# Fitting a minibinder to a GNAT acetyltransferase

A protein surface that mixes charged side chains, hydrophobic groups and exposed backbone poses a problem of balance. A binder must cover nonpolar atoms while replacing the hydrogen bonds that polar atoms would otherwise make with water. Here that surface belongs to a GNAT family N-acetyltransferase from Latilactobacillus, and the binder is a 92-residue miniprotein.

Target sequence: MFIETANLTDIGALTTLYQALTTEMHAFQPTNYQEKSSPDFFTWKMMVEDKRQTVYITRNQDQITSFCHVTTAQTSPSNLFISHQFAYVTALYVHPDYRRQGLATVLLVQARTWQSKKQLAFLELTVLGNNQSALQLYQKLGFVTQNQTLRQI

Starting binder sequence: SDEDLSPEELEELEEFLMDLFYAMQRYLLFYGSGQYEPIFDTKNPEVLKDAQEAFEEFKEFAEERGGNVSQKEQDEFLEKKVKKFKKKRKKR

Predicted structure:
Amino acid sequence: MFIETANLTDIGALTTLYQALTTEMHAFQPTNYQEKSSPDFFTWKMMVEDKRQTVYITRNQDQITSFCHVTTAQTSPSNLFISHQFAYVTALYVHPDYRRQGLATVLLVQARTWQSKKQLAFLELTVLGNNQSALQLYQKLGFVTQNQTLRQI
Amino acid sequence: SDEDLSPEELEELEEFLMDLFYAMQRYLLFYGSGQYEPIFDTKNPEVLKDAQEAFEEFKEFAEERGGNVSQKEQDEFLEKKVKKFKKKRKKR
Repeated sequence: MFIETANLTDIGALTTLYQALTTEMHAFQPTNYQEKSSPDFFTWKMMVEDKRQTVYITRNQDQITSFCHVTTAQTSPSNLFISHQFAYVTALYVHPDYRRQGLATVLLVQARTWQSKKQLAFLELTVLGNNQSALQLYQKLGFVTQNQTLRQI
Repeated sequence: SDEDLSPEELEELEEFLMDLFYAMQRYLLFYGSGQYEPIFDTKNPEVLKDAQEAFEEFKEFAEERGGNVSQKEQDEFLEKKVKKFKKKRKKR
């Protein structure tokens, strides 16, 4: 299984995987996420072609088995914060039939390589607070919690 | 008609839209988490200025909505900025 950078012909399959991702996010937090959502074609085109971001995929034969979208971001200089340019993973999904085969790890290692090639300060992501499986994977890979958002219901 | 752009102006428009759209998406993505500044890619000083100005207007637009900007509202905002971009190029 090797990693590829997505191209425009992959958008249809990526849309299906992204909808599966959002369906799972909805299942974790039904009050926060719409069921079955995806970027439109123009947004996918930007995610694939804009040099400030990229989409990595894994493929088995003709099937895309996982993807991640990583982008650049920057905190502003201020009296309060030290500004950084960094890489951020906005979406990561592994098709259920291909889980527990290290595909998420492979994609995140590639995202780390992308971050290093772009000379960005770090790689960051957000995990849903009740998704313990994902949190455990990220901690094993060396991610350290930076912030938590707390809501009073 | 007067919305036909030269090949050079079409390149400028594409750079403008790519930078502005990127900035808008990142601003909304990080809304409420702290200050965000876009990383603009264009090397064209005039396009950079146009994108920065449009992005400042977008921040105000988004603040008026508490960061809740629908895809339709984003599209409408971009459409207005394209019209402003074309109008500005006619004056050159």

Nothing here is measured: structures and outcomes alike come from a predictive model. Each step mutates the binder and compares it with the baseline, the best design up to that point.

## 1. Position 39

Lysine in place of Ile39 reduces predicted binding. This loop isoleucine rests against target Ala73, Gln74 and Gln85, while its backbone hydrogen bonds to target Arg52. The model cannot place the lysine variant with confidence, so its contacts are unknown. A flexible, charged side chain may be a poor substitute for a compact hydrophobic one. Ile39 stays.

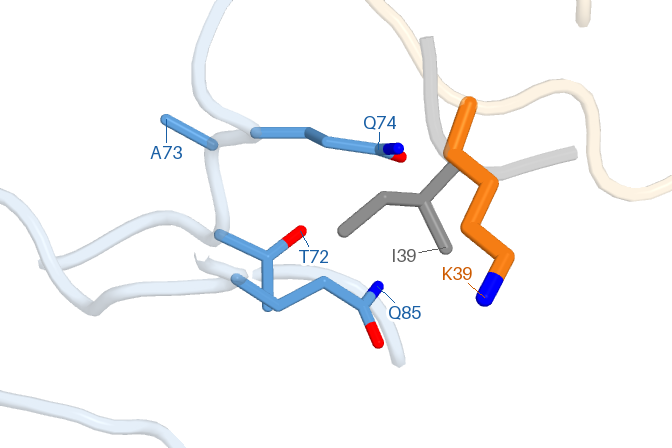
Lysine in place of Ile39 near target Thr72, Ala73, Gln74 and Gln85, with the old side chain gray, the new one orange and target residues blue. Throughout, dashed lines are the polar contacts of just the one model drawn; some don't hold up in repeat predictions, and the text doesn't count them.

## 2. Positions 22 and 26

With phenylalanine in place of Tyr22 and asparagine in place of Arg26, predicted binding is greatly improved. Both lie in helix 1. Tyrosine touches target Arg52 and hydrogen bonds to Thr72, whereas phenylalanine, lacking the hydroxyl, nestles against Arg52, Gln53 and Thr72. Arg26 hydrogen bonds to target Thr71, which the shorter asparagine only grazes.

The site may prefer a nonpolar ring, or benefit from losing a long cation near target Arg52, but the pair does not separate these explanations. Both mutations enter the baseline.

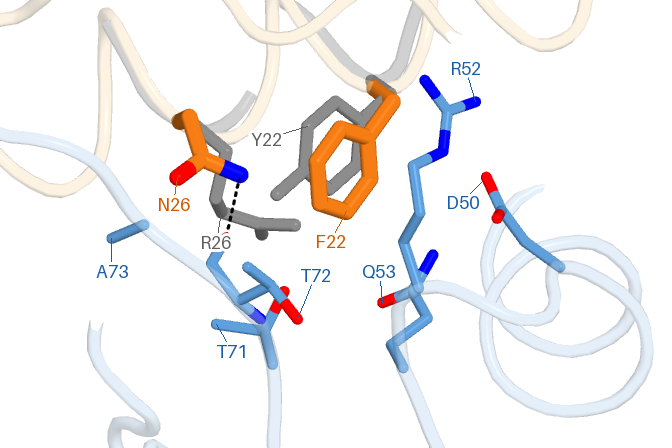
Phenylalanine in place of Tyr22 and asparagine in place of Arg26, with target Arg52, Gln53, Thr71 and Thr72.

## 3. Positions 19 and 71

Tyrosine in place of Asp19, with glutamate in place of Gln71, gives a much poorer predicted binder. In helix 1, Asp19 forms a salt bridge with target Arg52, which tyrosine can only lean against. In helix 3, neutral Gln71 touches target Asp40, and glutamate brings a like charge beside it. Lost attraction and added repulsion could each contribute. Neither mutation is kept.

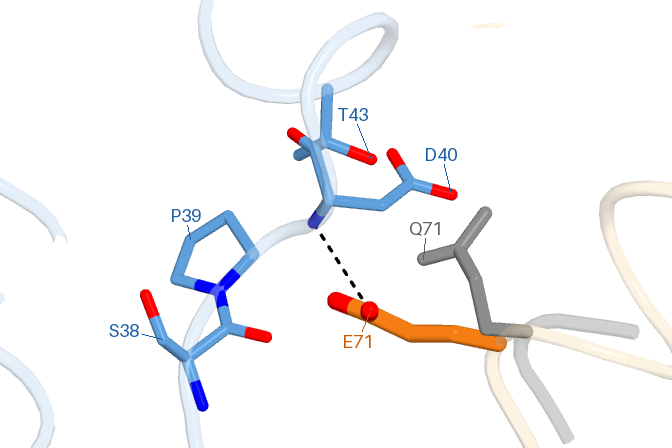
Glutamate in place of Gln71, with target Ser38, Pro39, Asp40 and Thr43.

## 4. Position 17

Isoleucine in place of Leu17 is predicted to strengthen binding. This helix 1 leucine has no consistent target contact, and isoleucine merely brushes target Phe42. Elsewhere, binder Leu78 gains contact with Phe42 and binder Leu29 with target Thr90, while binder Met18 leaves target Met46. Branching nearer the backbone may alter how the helices settle, making the benefit indirect. Ile17 is carried forward.

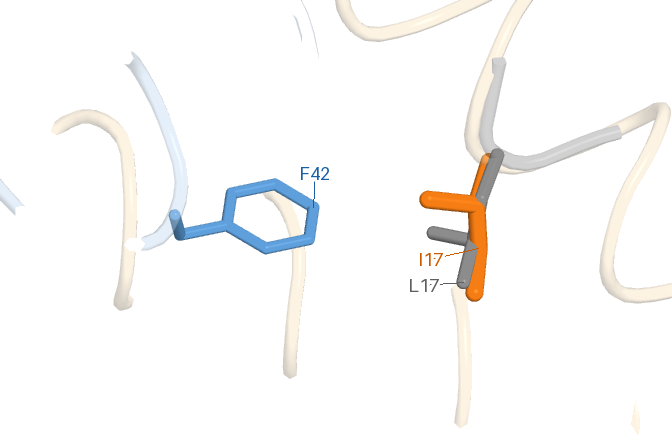
Isoleucine in place of Leu17, beside target Phe42.

## 5. Positions 33 and 75

Asparagine in place of Ser33 and arginine in place of Asp75 make the design more likely to bind, by the model. Loop position 33 has no lasting target contact with either residue. In helix 3, Asp75 holds a negative charge near target Asp40, whereas arginine forms a salt bridge there and lies against target Phe42. Binder Gln71 also gains contacts with target Ser38 and Pro39.

Turning repulsion into attraction is the likeliest explanation, although arginine is not tested alone. Both mutations join the baseline.

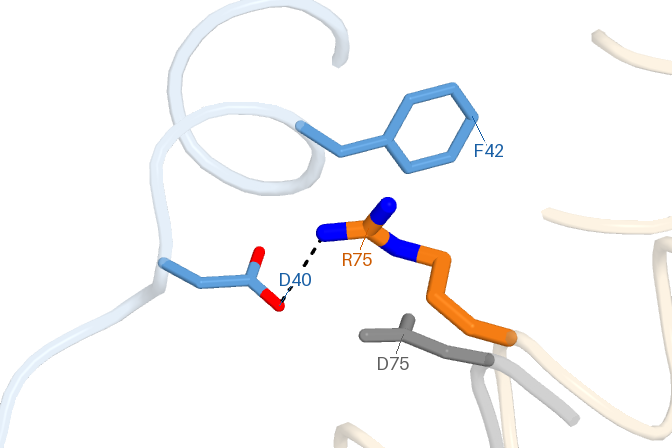
Arginine in place of Asp75, with target Asp40 and Phe42.

## 6. Positions 22 and 36

Valine in place of Phe22, with phenylalanine in place of Tyr36, sharply reduces predicted binding. Valine touches target Asp50 and Arg52 but loses the ring's contacts with Gln53 and Thr72. In the binder loop, Phe36 keeps tyrosine's contacts with target Thr75 and Phe86 and adds Ala73. Suspicion therefore falls on valine, which probably leaves the ring's space underfilled. The baseline stands.

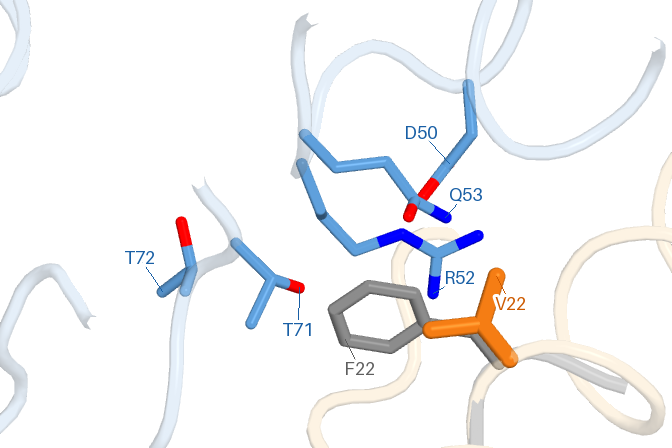
Valine in place of Phe22, with target Asp50, Arg52, Gln53 and Thr72.

## 7. Positions 18 and 35

Arginine in place of Met18 and glutamate in place of Gln35 leave predicted binding essentially unchanged. In helix 1, position 18 loses contact with target Met46 and Asp50 but keeps its backbone hydrogen bond to Arg52. In the loop, glutamate preserves glutamine's backbone pairing with target Ser76 and its contact with Phe81. Backbone bonds need no particular side chain, which may explain the tolerance. Neither mutation is adopted.

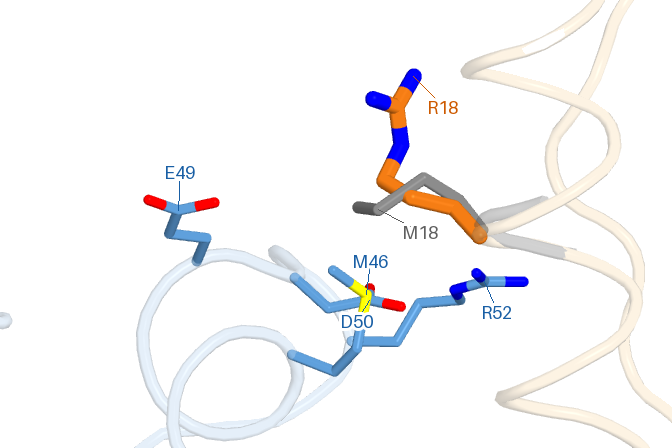
Arginine in place of Met18, with target Met46, Glu49, Asp50 and Arg52.

## 8. Positions 21 and 71

Together, isoleucine in place of Phe21 and asparagine in place of Gln71 are predicted to be harmful. From helix 1, the ring spans target Phe42, Thr43 and Met46, while isoleucine reaches only Met46. Gln71 hydrogen bonds to target Thr43 and the backbone of Ser38 and Asp40, while asparagine, a methylene shorter, simply touches Asp40. Lost reach at either position could be responsible, and both original residues stay.

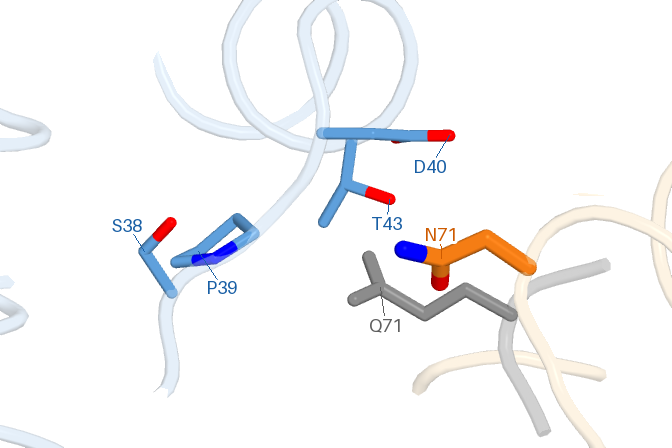
Asparagine in place of Gln71, with target Ser38, Pro39, Asp40 and Thr43.

## 9. Positions 26 and 35

Threonine in place of Asn26 and aspartate in place of Gln35 are predicted to be harmless. In the current baseline, Asn26 hydrogen bonds to the backbone of target Thr72, which threonine only skims. Aspartate loses contact with target Phe81 but maintains the backbone pairing with Ser76. The lost interactions may be minor, or offset by gains such as a hydrogen bond from binder Tyr36 to target Glu124. The baseline is retained.

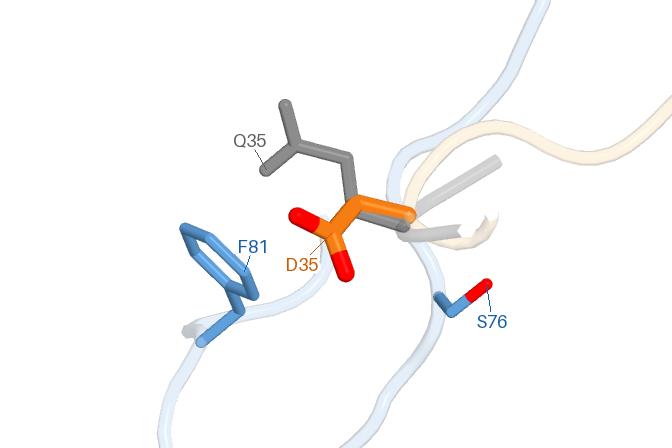
Aspartate in place of Gln35, with target Ser76 and Phe81.

## 10. Position 22

Aspartate in place of Phe22 makes the design far less likely to bind, by the model. It gains a salt bridge with target Arg52, but also approaches the negative Asp50 and gives up contact with Gln53 and Thr72. Binder Asn26 loses its hydrogen bond too. A salt bridge apparently cannot repay the missing ring and the nearby repulsion. Phe22 stays.

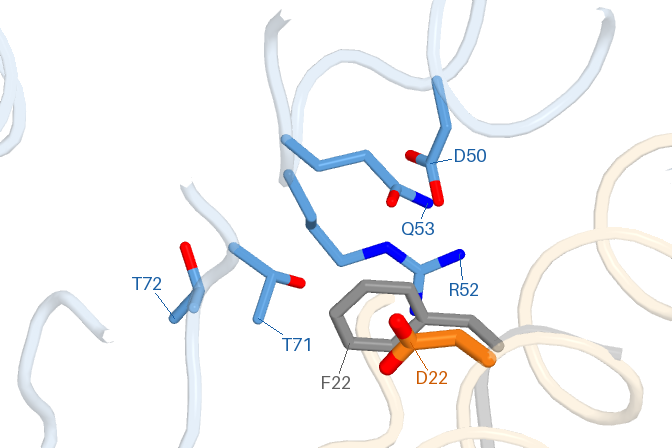
Aspartate in place of Phe22, with target Asp50, Arg52, Gln53 and Thr72.

## 11. Positions 19 and 75

With lysine in place of both Asp19 and Arg75, predicted binding is reduced. Lys19 replaces the salt bridge to target Arg52 with a meeting of positive charges. Lys75 keeps arginine's charge, yet scarcely reaches target Asp40 and loses Phe42, perhaps because it lacks the longer reach and flat guanidinium group. Either change could account for the decline, and both are discarded.

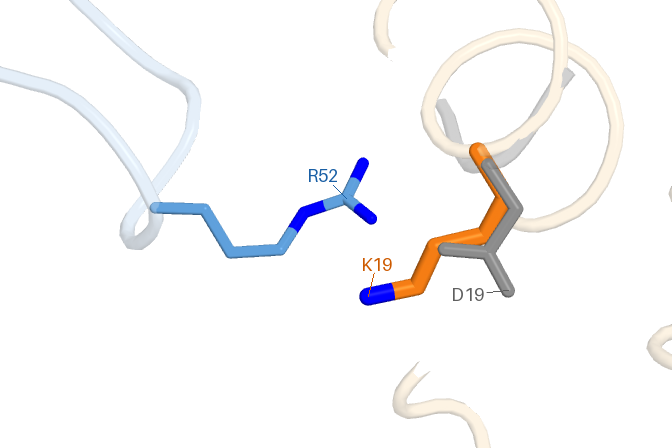
Lysine in place of Asp19, beside target Arg52.

## 12. Positions 21 and 39

Aspartate in place of Phe21, with leucine in place of Ile39, yields a poorer predicted binder. Aspartate loses target Thr43 and sets a charge against the hydrophobic Phe42 and Met46, probably at a cost in lost hydration. Leucine keeps the backbone bond to target Arg52 and trades contact with Ala73 for Gln85. Aspartate is the more drastic change, but its share is not isolated. Neither is carried forward.

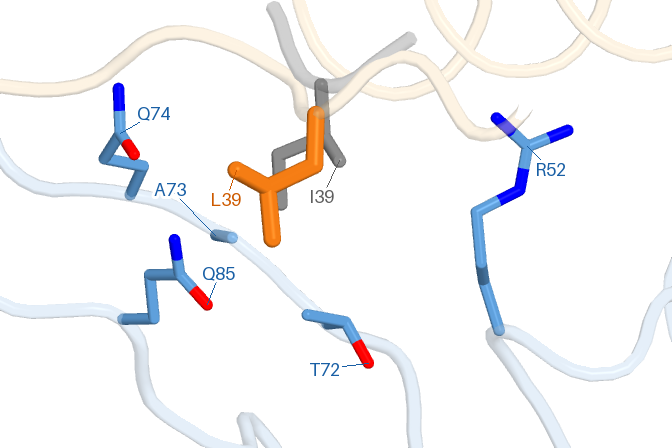
Leucine in place of Ile39, with target Arg52, Thr72, Ala73, Gln74 and Gln85.

## 13. Positions 22 and 37

Valine in place of Phe22 and isoleucine in place of Glu37 are predicted to weaken binding greatly. Valine again misses target Gln53 and Thr72. In the loop, isoleucine loses glutamate's side-chain hydrogen bond to target Gln74 but keeps the backbone pairing. Because step 6 shares both the valine and the large loss, the missing ring is the probable cause. The baseline holds.

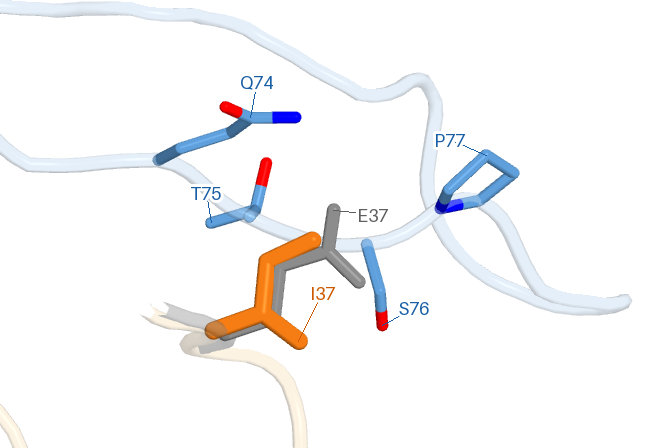
Isoleucine in place of Glu37, with target Gln74, Thr75, Ser76 and Pro77.

## 14. Positions 26 and 35

Glutamine in place of Asn26 and proline in place of Gln35 give a comparable predicted binder. Glutamine hydrogen bonds to target Thr71 instead of the Thr72 backbone, plausibly an even trade. Proline touches target Ser76 and Phe81 and keeps the backbone bond to Ser76. Since proline has no amide hydrogen, that bond presumably uses its carbonyl. Neither mutation is kept.

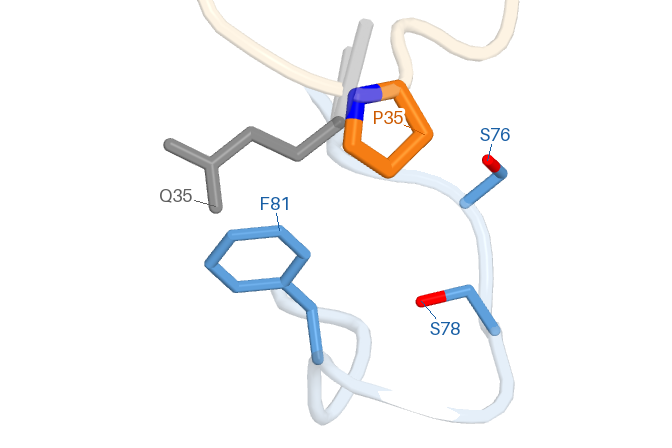
Proline in place of Gln35, with target Ser76, Ser78 and Phe81.

## 15. Positions 35 and 37

With glutamate in place of Gln35 and glycine in place of Glu37, predicted binding is about the same. Glu35 still meets target Ser76 and Phe81, and adds Thr75. Glycine gives up the side-chain contacts with target Gln74 and Ser76, but its backbone hydrogen bonds to both. These loop positions appear to work mainly through their backbone. The baseline remains.

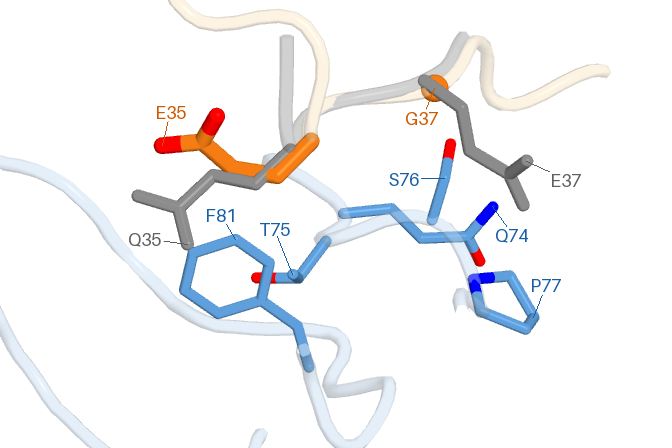
Glutamate in place of Gln35 and glycine in place of Glu37, with target Gln74, Thr75, Ser76 and Phe81.

## 16. Positions 18 and 37

Alanine in place of Met18 and glycine in place of Glu37 make little difference to predicted binding. Both side chains lose their target contacts, while the backbone bonds persist, from Ala18 to target Arg52 and from Gly37 to target Gln74. With steps 7 and 15, this suggests that neither side chain contributes much. The mutations are not adopted.

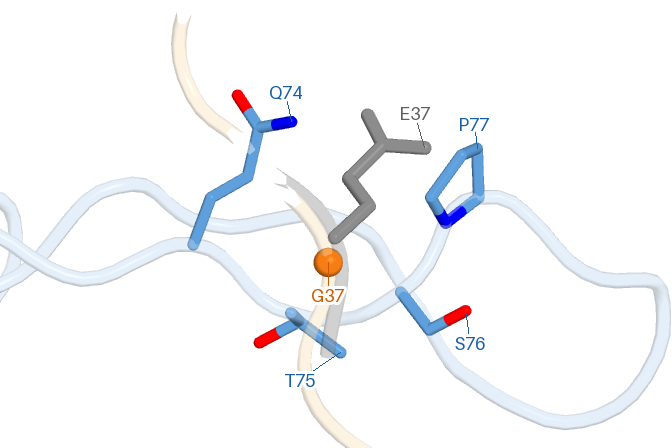
Glycine in place of Glu37, with target Gln74, Thr75, Ser76 and Pro77.

## 17. Position 30

Leucine in place of Phe30 is predicted to weaken binding. This helix 1 ring covers target Ala73, Phe86 and Tyr88, whereas leucine meets only Tyr88. Neighboring binder Leu29 also loses Tyr88, and new hydrogen bonds from binder Gln25, Asn26 and Asn33 do not make up the difference. The aromatic patch seems to need a broad ring as well as hydrophobicity. Phe30 stays.

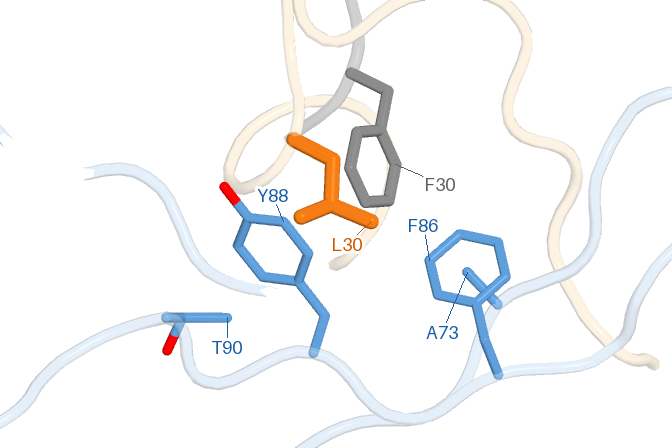
Leucine in place of Phe30, with target Ala73, Phe86, Tyr88 and Thr90.

## What the predictions favor

The best design is the baseline from step 5, a far better predicted binder than the start. Its mutations give it Ile17, Phe22, Asn26, Asn33 and Arg75.

Final sequence: SDEDLSPEELEELEEFIMDLFFAMQNYLLFYGNGQYEPIFDTKNPEVLKDAQEAFEEFKEFAEERGGNVSQKEQREFLEKKVKKFKKKRKKR

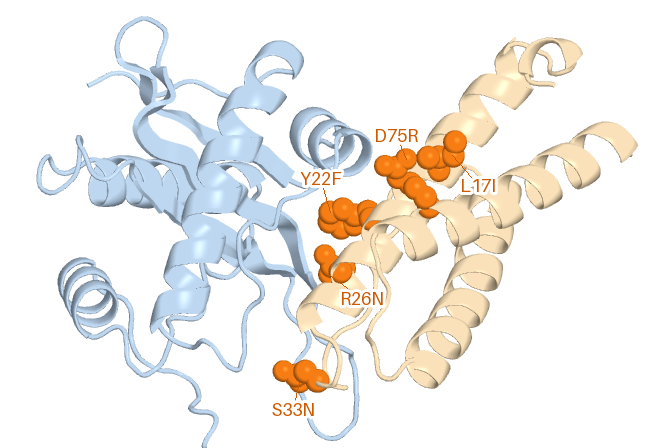
The whole final complex, with the target pale blue, the binder pale orange and side chains that differ from the start as orange spheres.

The predictions favor aromatic rings along binder helix 1: Phe21 against target Phe42 and Met46, Phe22 among target Arg52, Gln53 and Thr72, and Phe30 against target Phe86 and Tyr88. Single mutations support positions 22 and 30, while the case for 21 rests on pairs. Isoleucine is preferred to leucine at binder position 17 and to lysine at 39.

Around these rings, paired mutations point to matched polar partners: binder Asp19 for target Arg52, binder Arg75 for target Asp40, and the long, neutral binder Gln71 for the backbone around Asp40. Binder positions 18, 35 and 37 accept varied side chains while their backbone hydrogen bonds persist, and position 26 accepts several neutral polar residues.

By the model, a binder should avoid shrinking the rings, replacing hydrophobic anchors with charged residues, or exchanging the partners of target Asp40 and Arg52 for like charges.